# Minibinder variants against a bacterial nuclear transport factor 2 family protein

The target was a bacterial nuclear transport factor 2 family protein.

Target sequence: MKKLVHRWFDVWRKGNFQDIPVTDDFKHTSPYGTIEGKKEYLEVVEANREKFLGHTFEIHDEIYAENKGCIRYTARKDDFFLEVTEWHYLGDGGITEIVSYYNIEERRIDL

Starting binder sequence: MNRREKIEARREFVEALEDLAVYYFENGNVTEDGLDEPSVYAMAEDVNAIADKYLEAEGIDNDWFAMHLQHQAIQIVLRIIRALR

The predicted pose of the binder on its target:
Amino acid sequence: MKKLVHRWFDVWRKGNFQDIPVTDDFKHTSPYGTIEGKKEYLEVVEANREKFLGHTFEIHDEIYAENKGCIRYTARKDDFFLEVTEWHYLGDGGITEIVSYYNIEERRIDL
Amino acid sequence: MNRREKIEARREFVEALEDLAVYYFENGNVTEDGLDEPSVYAMAEDVNAIADKYLEAEGIDNDWFAMHLQHQAIQIVLRIIRALR
């Protein structure tokens, strides 16, 4: 589990987003919503490549069970930072789900 | 920005998404899933521009928030295209 989670963070540090170690049915949930599908996730991440490049990720705590991990980290870029607690779940051949928790100042907008 | 201006900005955003869906329905490579992959990436760039304008009107400067809003908008456009088929 730990190797996959660290590979996930390494991809986000380097910006080689196509290499995320996730399943095709990957699901990403955050306070802002849920993105279903690896392809759908990469569509928005790649469309925002320039905005997401240059983030740093400082891991403070990590706890692993057989098929899941929980990571507490700070994401930073310029003056922006985010304190995150994030669950990673193992599927068949990769991470199948991420659930991210952090405080938001902006009200979620549902279209 | 007052409540009325926020409602109008959101309405303009949704209307722009609807117009974009018609454009890509008429000019894109429509598939069973909505659009082929090159057309989806082109449409996603147009969605991002529309969303950035809306986010500016709302005073939101958060890239993570923006990404999730853009995802919702992309799915709305694709849903409309599938419905027009």
């Amino acid at each position: 589990m730990k190797k996959l989670v660290h590979r996930w963070f390494d991809v986000w540090r380097k910006g080689n987003f196509q290499d995320i170690p996730v399943t095709d049915d990957f699901k990403h949930t955050s306070p802002y919503g849920t993105i279903e599908g690896k392809k759908e996730y990469l569509e928005v991440v790649e469309a925002n490549r320039e905005k997401f490049l240059g983030h740093t990720f400082e891991i403070h705590d990590e706890i692993y069970a057989e098929n899941k991990g929980c990571i507490r980290y700070t994401a930073r870029k310029d003056d922006f930072f985010l304190e995150v607690t994030e669950w990673h779940y193992l599927g068949d051949g990769g991470i199948t789900e991420i659930v991210s928790y952090y405080n938001i100042e902006e009200r979620r907008i549902d279209l | 920005m007052n409540r009325r201006e926020k409602i109008e900005a959101r309405r303009e955003f949704v209307e722009a998404l609807e117009d974009l869906a018609v454009y890509y329905f008429e000019n894109g490579n429509v598939t069973e899933d909505g659009l082929d992959e090159p057309s989806v990436y082109a449409m996603a760039e147009d969605v991002n521009a529309i969303a950035d304008k809306y986010l500016e009107a709302e005073g939101i400067d958060n890239d993570w928030f923006a990404m999730h809003l853009q995802h919702q908008a992309i799915q709305i456009v694709l849903r409309i295209i599938r419905a027009l088929r």

All structures and effects on binding were computed, and none was tested experimentally.

## 1. F65I and Q70K

Binder edits F65I and Q70K were examined together and predicted to reduce binding greatly. Originally, F65 lay against target Y32, E106 and I109, and Q70 hydrogen-bonded to target N48. The edited binder could not be placed reliably, leaving its contacts unknown. The starting design remained the running best.

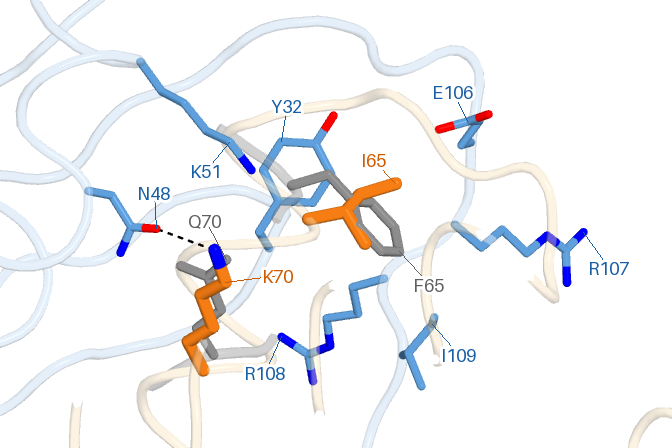
F65I and Q70K near target Y32, N48, E106 and I109, with old side chains gray, new ones orange and target residues blue. Only one of the repeated predictions is pictured each time, with dashes for its possible hydrogen bonds; the text goes by what most predictions agree on, which may be fewer bonds.

## 2. W64I and M67W

The main point about W64I with M67W was a much weaker predicted interaction. W64 had contacted target W12, F52, H55 and F80, and M67 target V44, V45 and F52. No dependable binding mode emerged, but relocating the bulky ring may have spoiled the fit to this largely hydrophobic surface. Neither edit was kept.

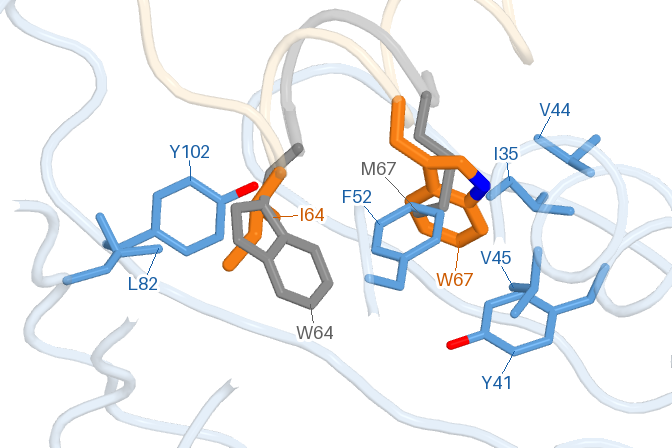
W64I and M67W near target V44, V45, F52 and L82.

## 3. Y41L and Y54L

Were Y41L and Y54L adopted, the target would be expected to be held far more weakly. Binder Y41 had rested on target E43, and Y54 on target I109. The new complex was too uncertain to explain the loss, and both edits were dropped.

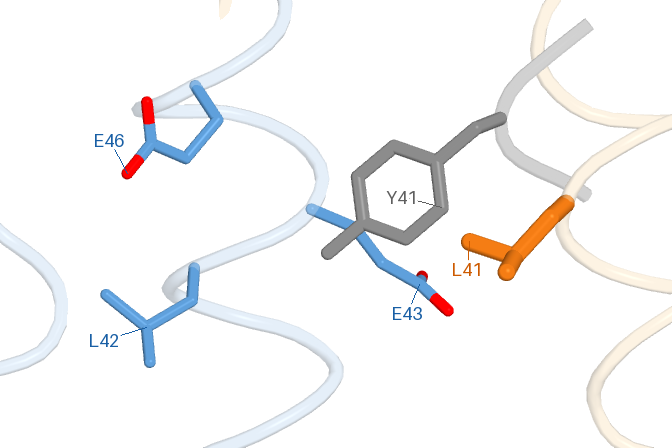
Y41L near target L42, E43 and E46.

## 4. V40R and N48I

For V40R with N48I, the prediction was greatly enhanced binding. In binder helix 2, V40 had only grazed target E43, whereas R40 formed a salt bridge with it, and binder Y41 lost its contact there. Binder position 48 brushed target A47 both before and after. The charge pair was the likelier contributor, although neither edit was tested alone. This design became the running best.

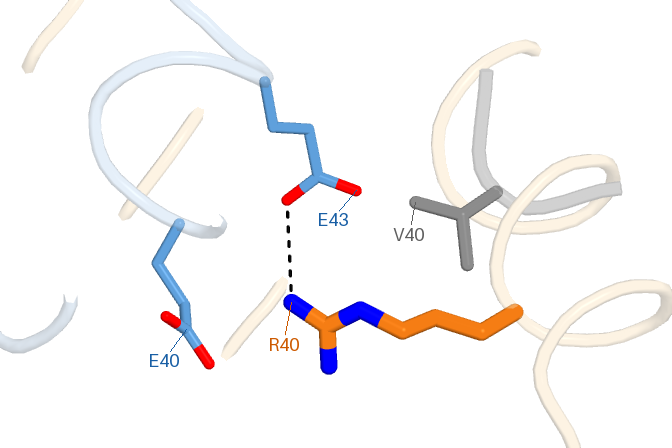
V40R near target E40 and E43.

## 5. Y41D and Q70Y

Y41D and Q70Y together strengthened the modeled interaction. Y70, in helix 3, retained the hydrogen bond to target N48 and added packing against target V44, K51 and F52. D41 replaced a residue with no stable contact but put a negative charge near target E43. The added packing plausibly outweighed that repulsion. Both edits passed into the new running best.

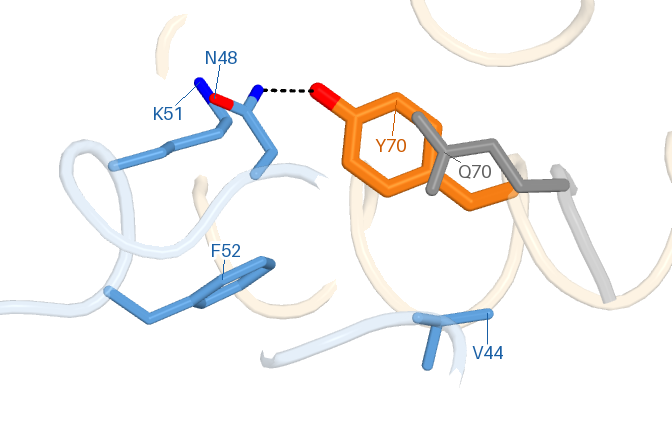
Q70Y near target V44, N48, K51 and F52.

## 6. L69F

With L69F in place, the target was predicted to be held far more weakly. Both side chains contacted target I109 and L111 from helix 3, but binder R10 lost its contacts with target D110 and L111. The larger ring may have disturbed this terminal stretch of the target. L69 was retained.

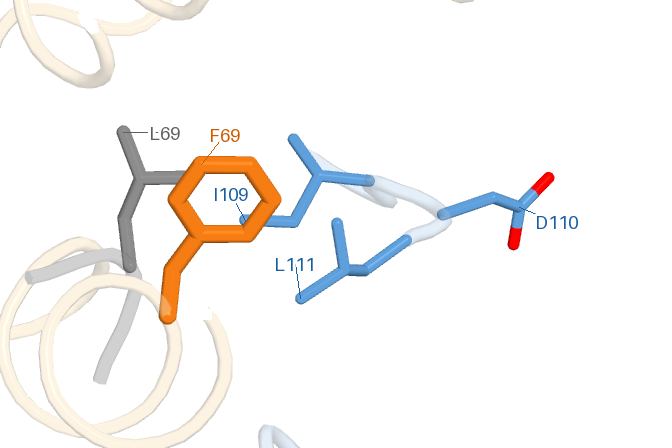
L69F near target I109, D110 and L111.

## 7. R10W and F65I

Evaluation of R10W with F65I predicted sharply reduced binding. In helix 1, W10 still touched target L111 but lacked arginine's hydrogen bond to the target D110 backbone. I65 kept contact with target Y32 while losing R107 and I109. Either loss could have loosened the target's C-terminal loop, and the pair was discarded.

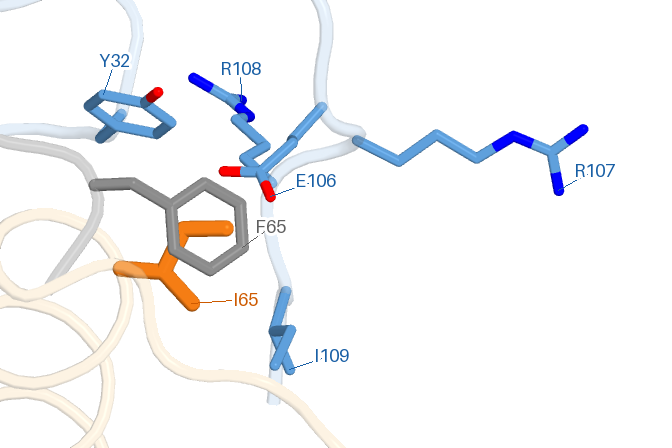
F65I near target Y32, E106, R107 and I109.

## 8. E58F and Y70T

The key result for E58F with Y70T was a greatly weakened computed interaction. F58 gave up a salt bridge to target R107 and found no stable partner. T70 preserved the contacts with target V44 and N48 but, being shorter than tyrosine, no longer reached target K51 or F52. The running best was unchanged.

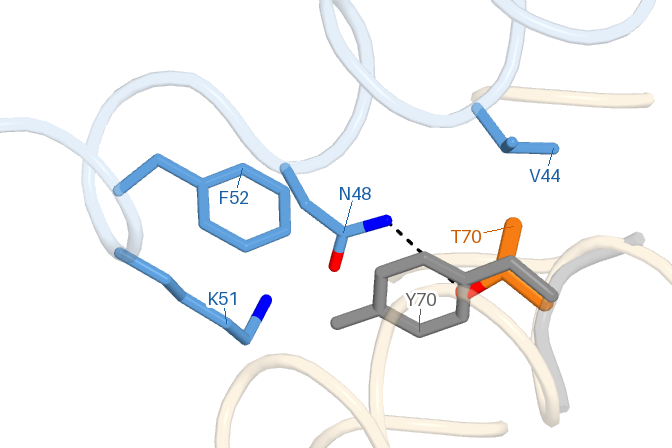
Y70T near target V44, N48, K51 and F52.

## 9. F13L and N62L

Had F13L and N62L been adopted, the predicted hold on the target would have been far weaker. F13 had lain against target L111, while the loop residue N62 had hydrogen-bonded to target Y32 and touched F80. Neither leucine made a lasting contact, and the binder shifted on the target. Neither edit was carried forward.

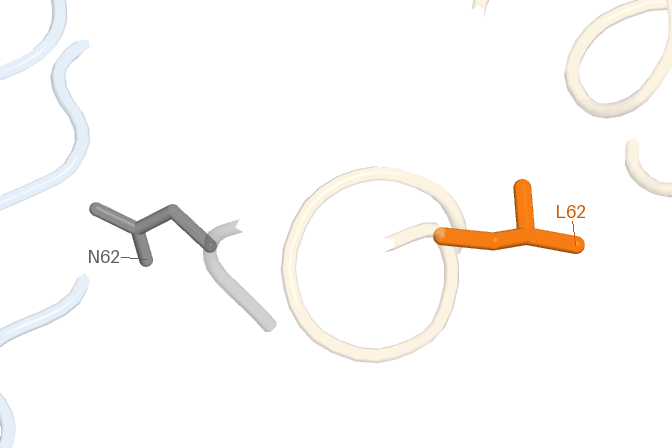
N62L, with the old binder superimposed on the new pose.

## 10. I60L

I60L was assessed alone and predicted to reduce binding greatly. Either isomer contacted target R107 from the loop before helix 3. Binder R10 lost its packing on target L111, but other contacts were gained, so the contacts did not readily explain the size of the effect. I60 stayed.

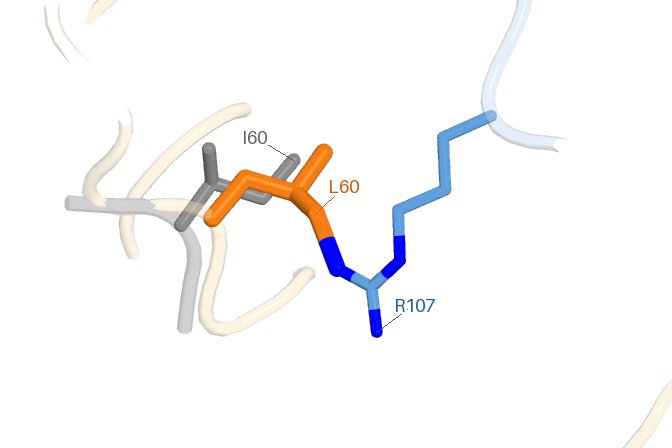
I60L near target R107.

## 11. F65Y and I74Q

The finding for F65Y with I74Q was a much weaker modeled interaction. F65 had contacted target Y32, R107 and I109, and I74 target E43. Both edits added polarity where side chains had packed, a possible cost that could not be checked without a reliable structure. The pair was set aside.

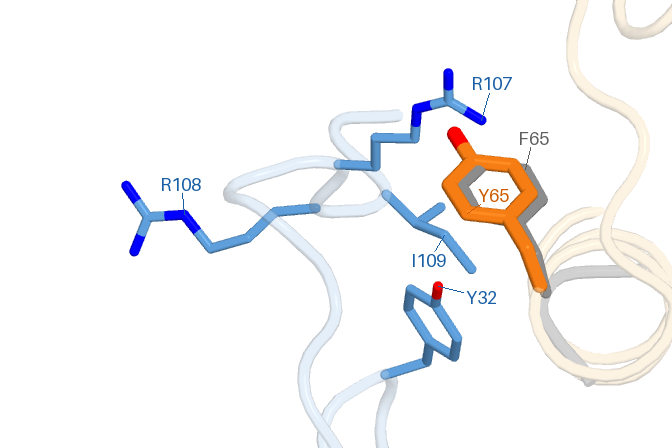
F65Y near target Y32, R107, R108 and I109.

## 12. R10L and Y70L

A binder carrying R10L and Y70L was expected to hold the target far less tightly. L10 lost arginine's contacts with target D110 and L111. L70 touched only target V44, with no ring to span K51 and F52 and no polar group for target N48. Leucine apparently lacked the reach and hydrogen bonding used at these sites. Both edits were dropped.

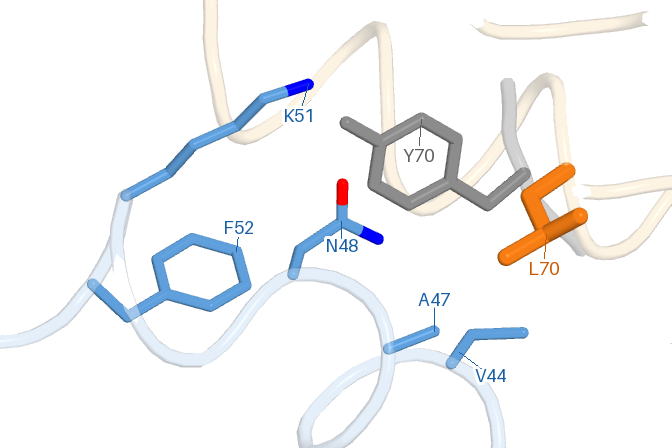
Y70L near target V44, N48, K51 and F52.

## 13. F65V and A73M

For F65V with A73M, the calculation predicted a large reduction in binding. V65 retained target Y32 but lost R107 and I109, as isoleucine had. A73 had lightly touched target L111, whereas the longer M73 made no consistent contact. The running best stood.

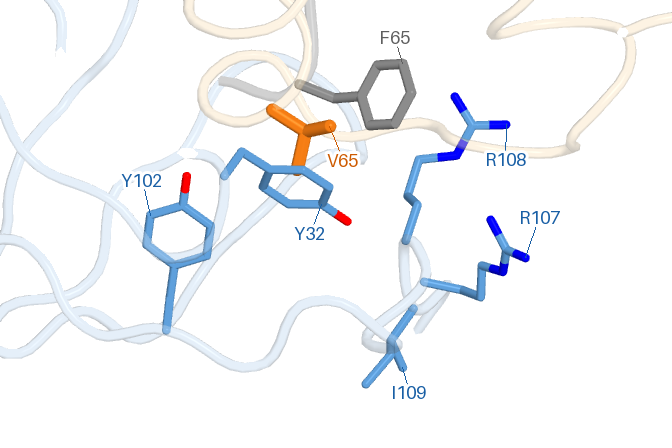
F65V near target Y32, Y102, R107 and I109.

## 14. L69M

The essential point about L69M was that it greatly weakened the predicted interaction. M69 still met target I109 and L111, but binder I60 and F65 both lost target R107. Together with L69F, this suggested that leucine's shape mattered beyond its hydrophobicity. Leucine was kept.

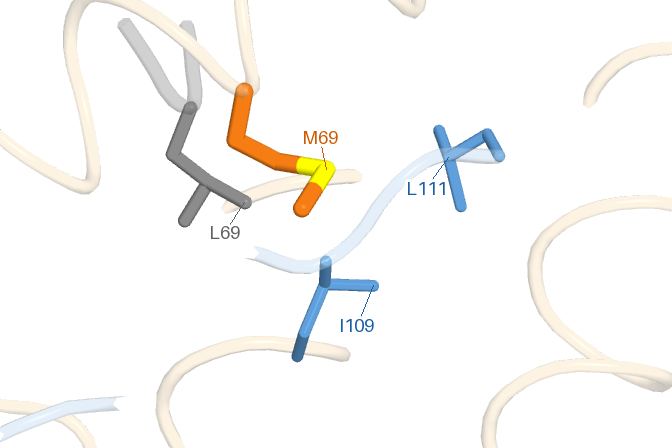
L69M near target I109 and L111.

## 15. F65I

Were F65I adopted alone, the modeled hold on the target would be far weaker. I65 again touched target Y32 without reaching R107 or I109, and binder N62 lost its hydrogen bond to Y32. This edit was thus sufficient for a large predicted loss, probably because a short, branched side chain could not bridge the target's loops. It was not kept.

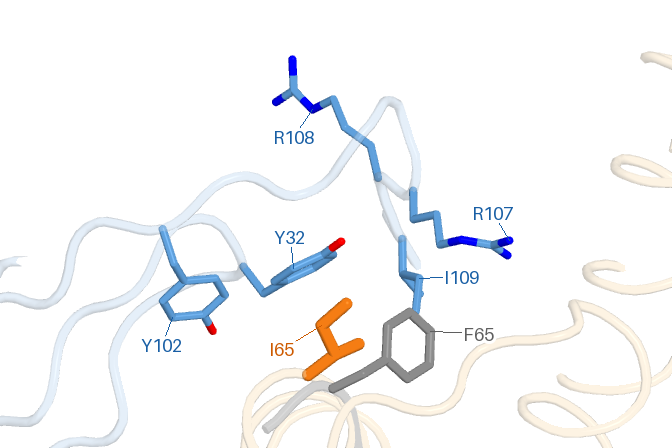
F65I near target Y32, Y102, R107 and I109.

## 16. D63K and F65K

D63K and F65K were examined jointly and predicted to reduce binding. K63 stayed against target K51, F52 and H55 but lost aspartate's salt bridges to target K51 and K77. K65 reached target Y32 and I109, formed a salt bridge with E106 and hydrogen-bonded to the R107 backbone. That reach may explain why the decline was smaller than in other designs that replaced F65. The running best did not change.

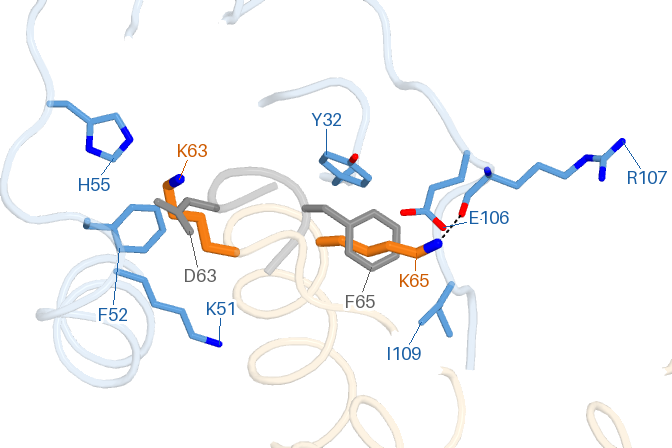
D63K and F65K near target Y32, K51, H55, E106 and R107.

## 17. R40K and D52P

The result for R40K with D52P was a greatly weakened predicted interaction. K40 touched target E43 without forming arginine's salt bridge, and P52 lost aspartate's hydrogen bond to target N48. Proline within helix 2 may also have strained the backbone, but the effects were not separated. Both edits were discarded.

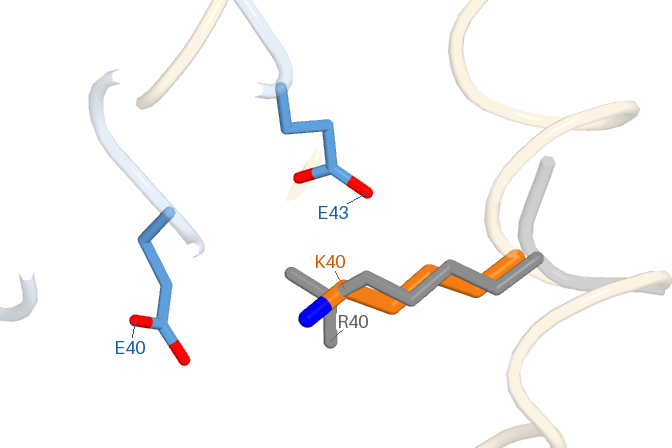
R40K near target E40 and E43.

## 18. D63P

With D63P in place, the target was predicted to be held more tightly. P63 gave up the salt bridges to target K51 and K77 and the contacts with H55, but kept packing on K51 and F52 and gained a backbone hydrogen bond to target N48. Binder W64 gained target F52 and A75 while losing W12. At the start of helix 3, where proline is generally well tolerated, its rigidity may have steadied this packing. This design became the running best.

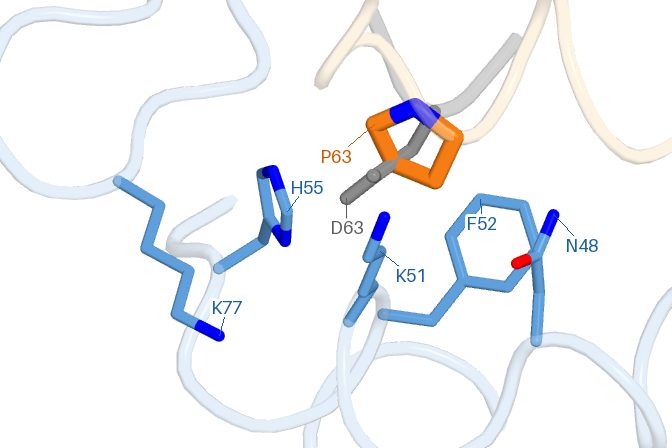
D63P near target N48, K51, F52, H55 and K77.

## The best design and what the predictions favored

Design 18 was the best overall. It carried V40R, Y41D, N48I, D63P and Q70Y, and its predicted binding was far better than that of the starting design.

Final binder sequence: MNRREKIEARREFVEALEDLAVYYFENGNVTEDGLDEPSRDAMAEDVIAIADKYLEAEGIDNPWFAMHLYHQAIQIVLRIIRALR

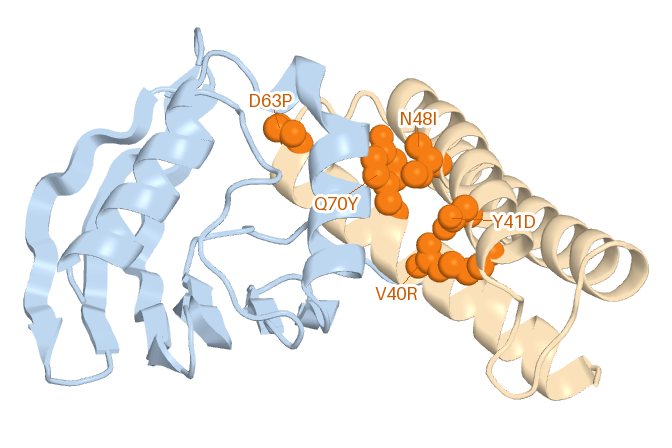
The whole final complex, with the target pale blue, the binder pale orange and side chains that differ from the start as orange spheres.

Binder helix 3 carried most of the modeled interface. The predictions favored proline at its start, a large aromatic at 64 against target F52, H55, F57 and F80, and tyrosine at 70 against target V44, A47 and N48, although 64 and 70 were only edited in pairs. Binder H68 and H71, which contacted target I35, were never varied.

Along the target's C-terminal loop, the predictions favored closely fitting hydrophobic side chains: binder I60, F65 and L69, each supported by single edits. Paired edits also supported keeping binder R10 and F13 near target D110 and L111, and arginine at 40 opposite target E43. Binder D41 and I48 had no separately established benefit.

The predictions disfavored short, branched residues at binder position 65 and even the conservative replacements tried at 60 and 69. With less certainty, they also argued against proline inside helix 2 and against trading hydrogen-bonding or salt-bridging side chains for hydrophobic ones.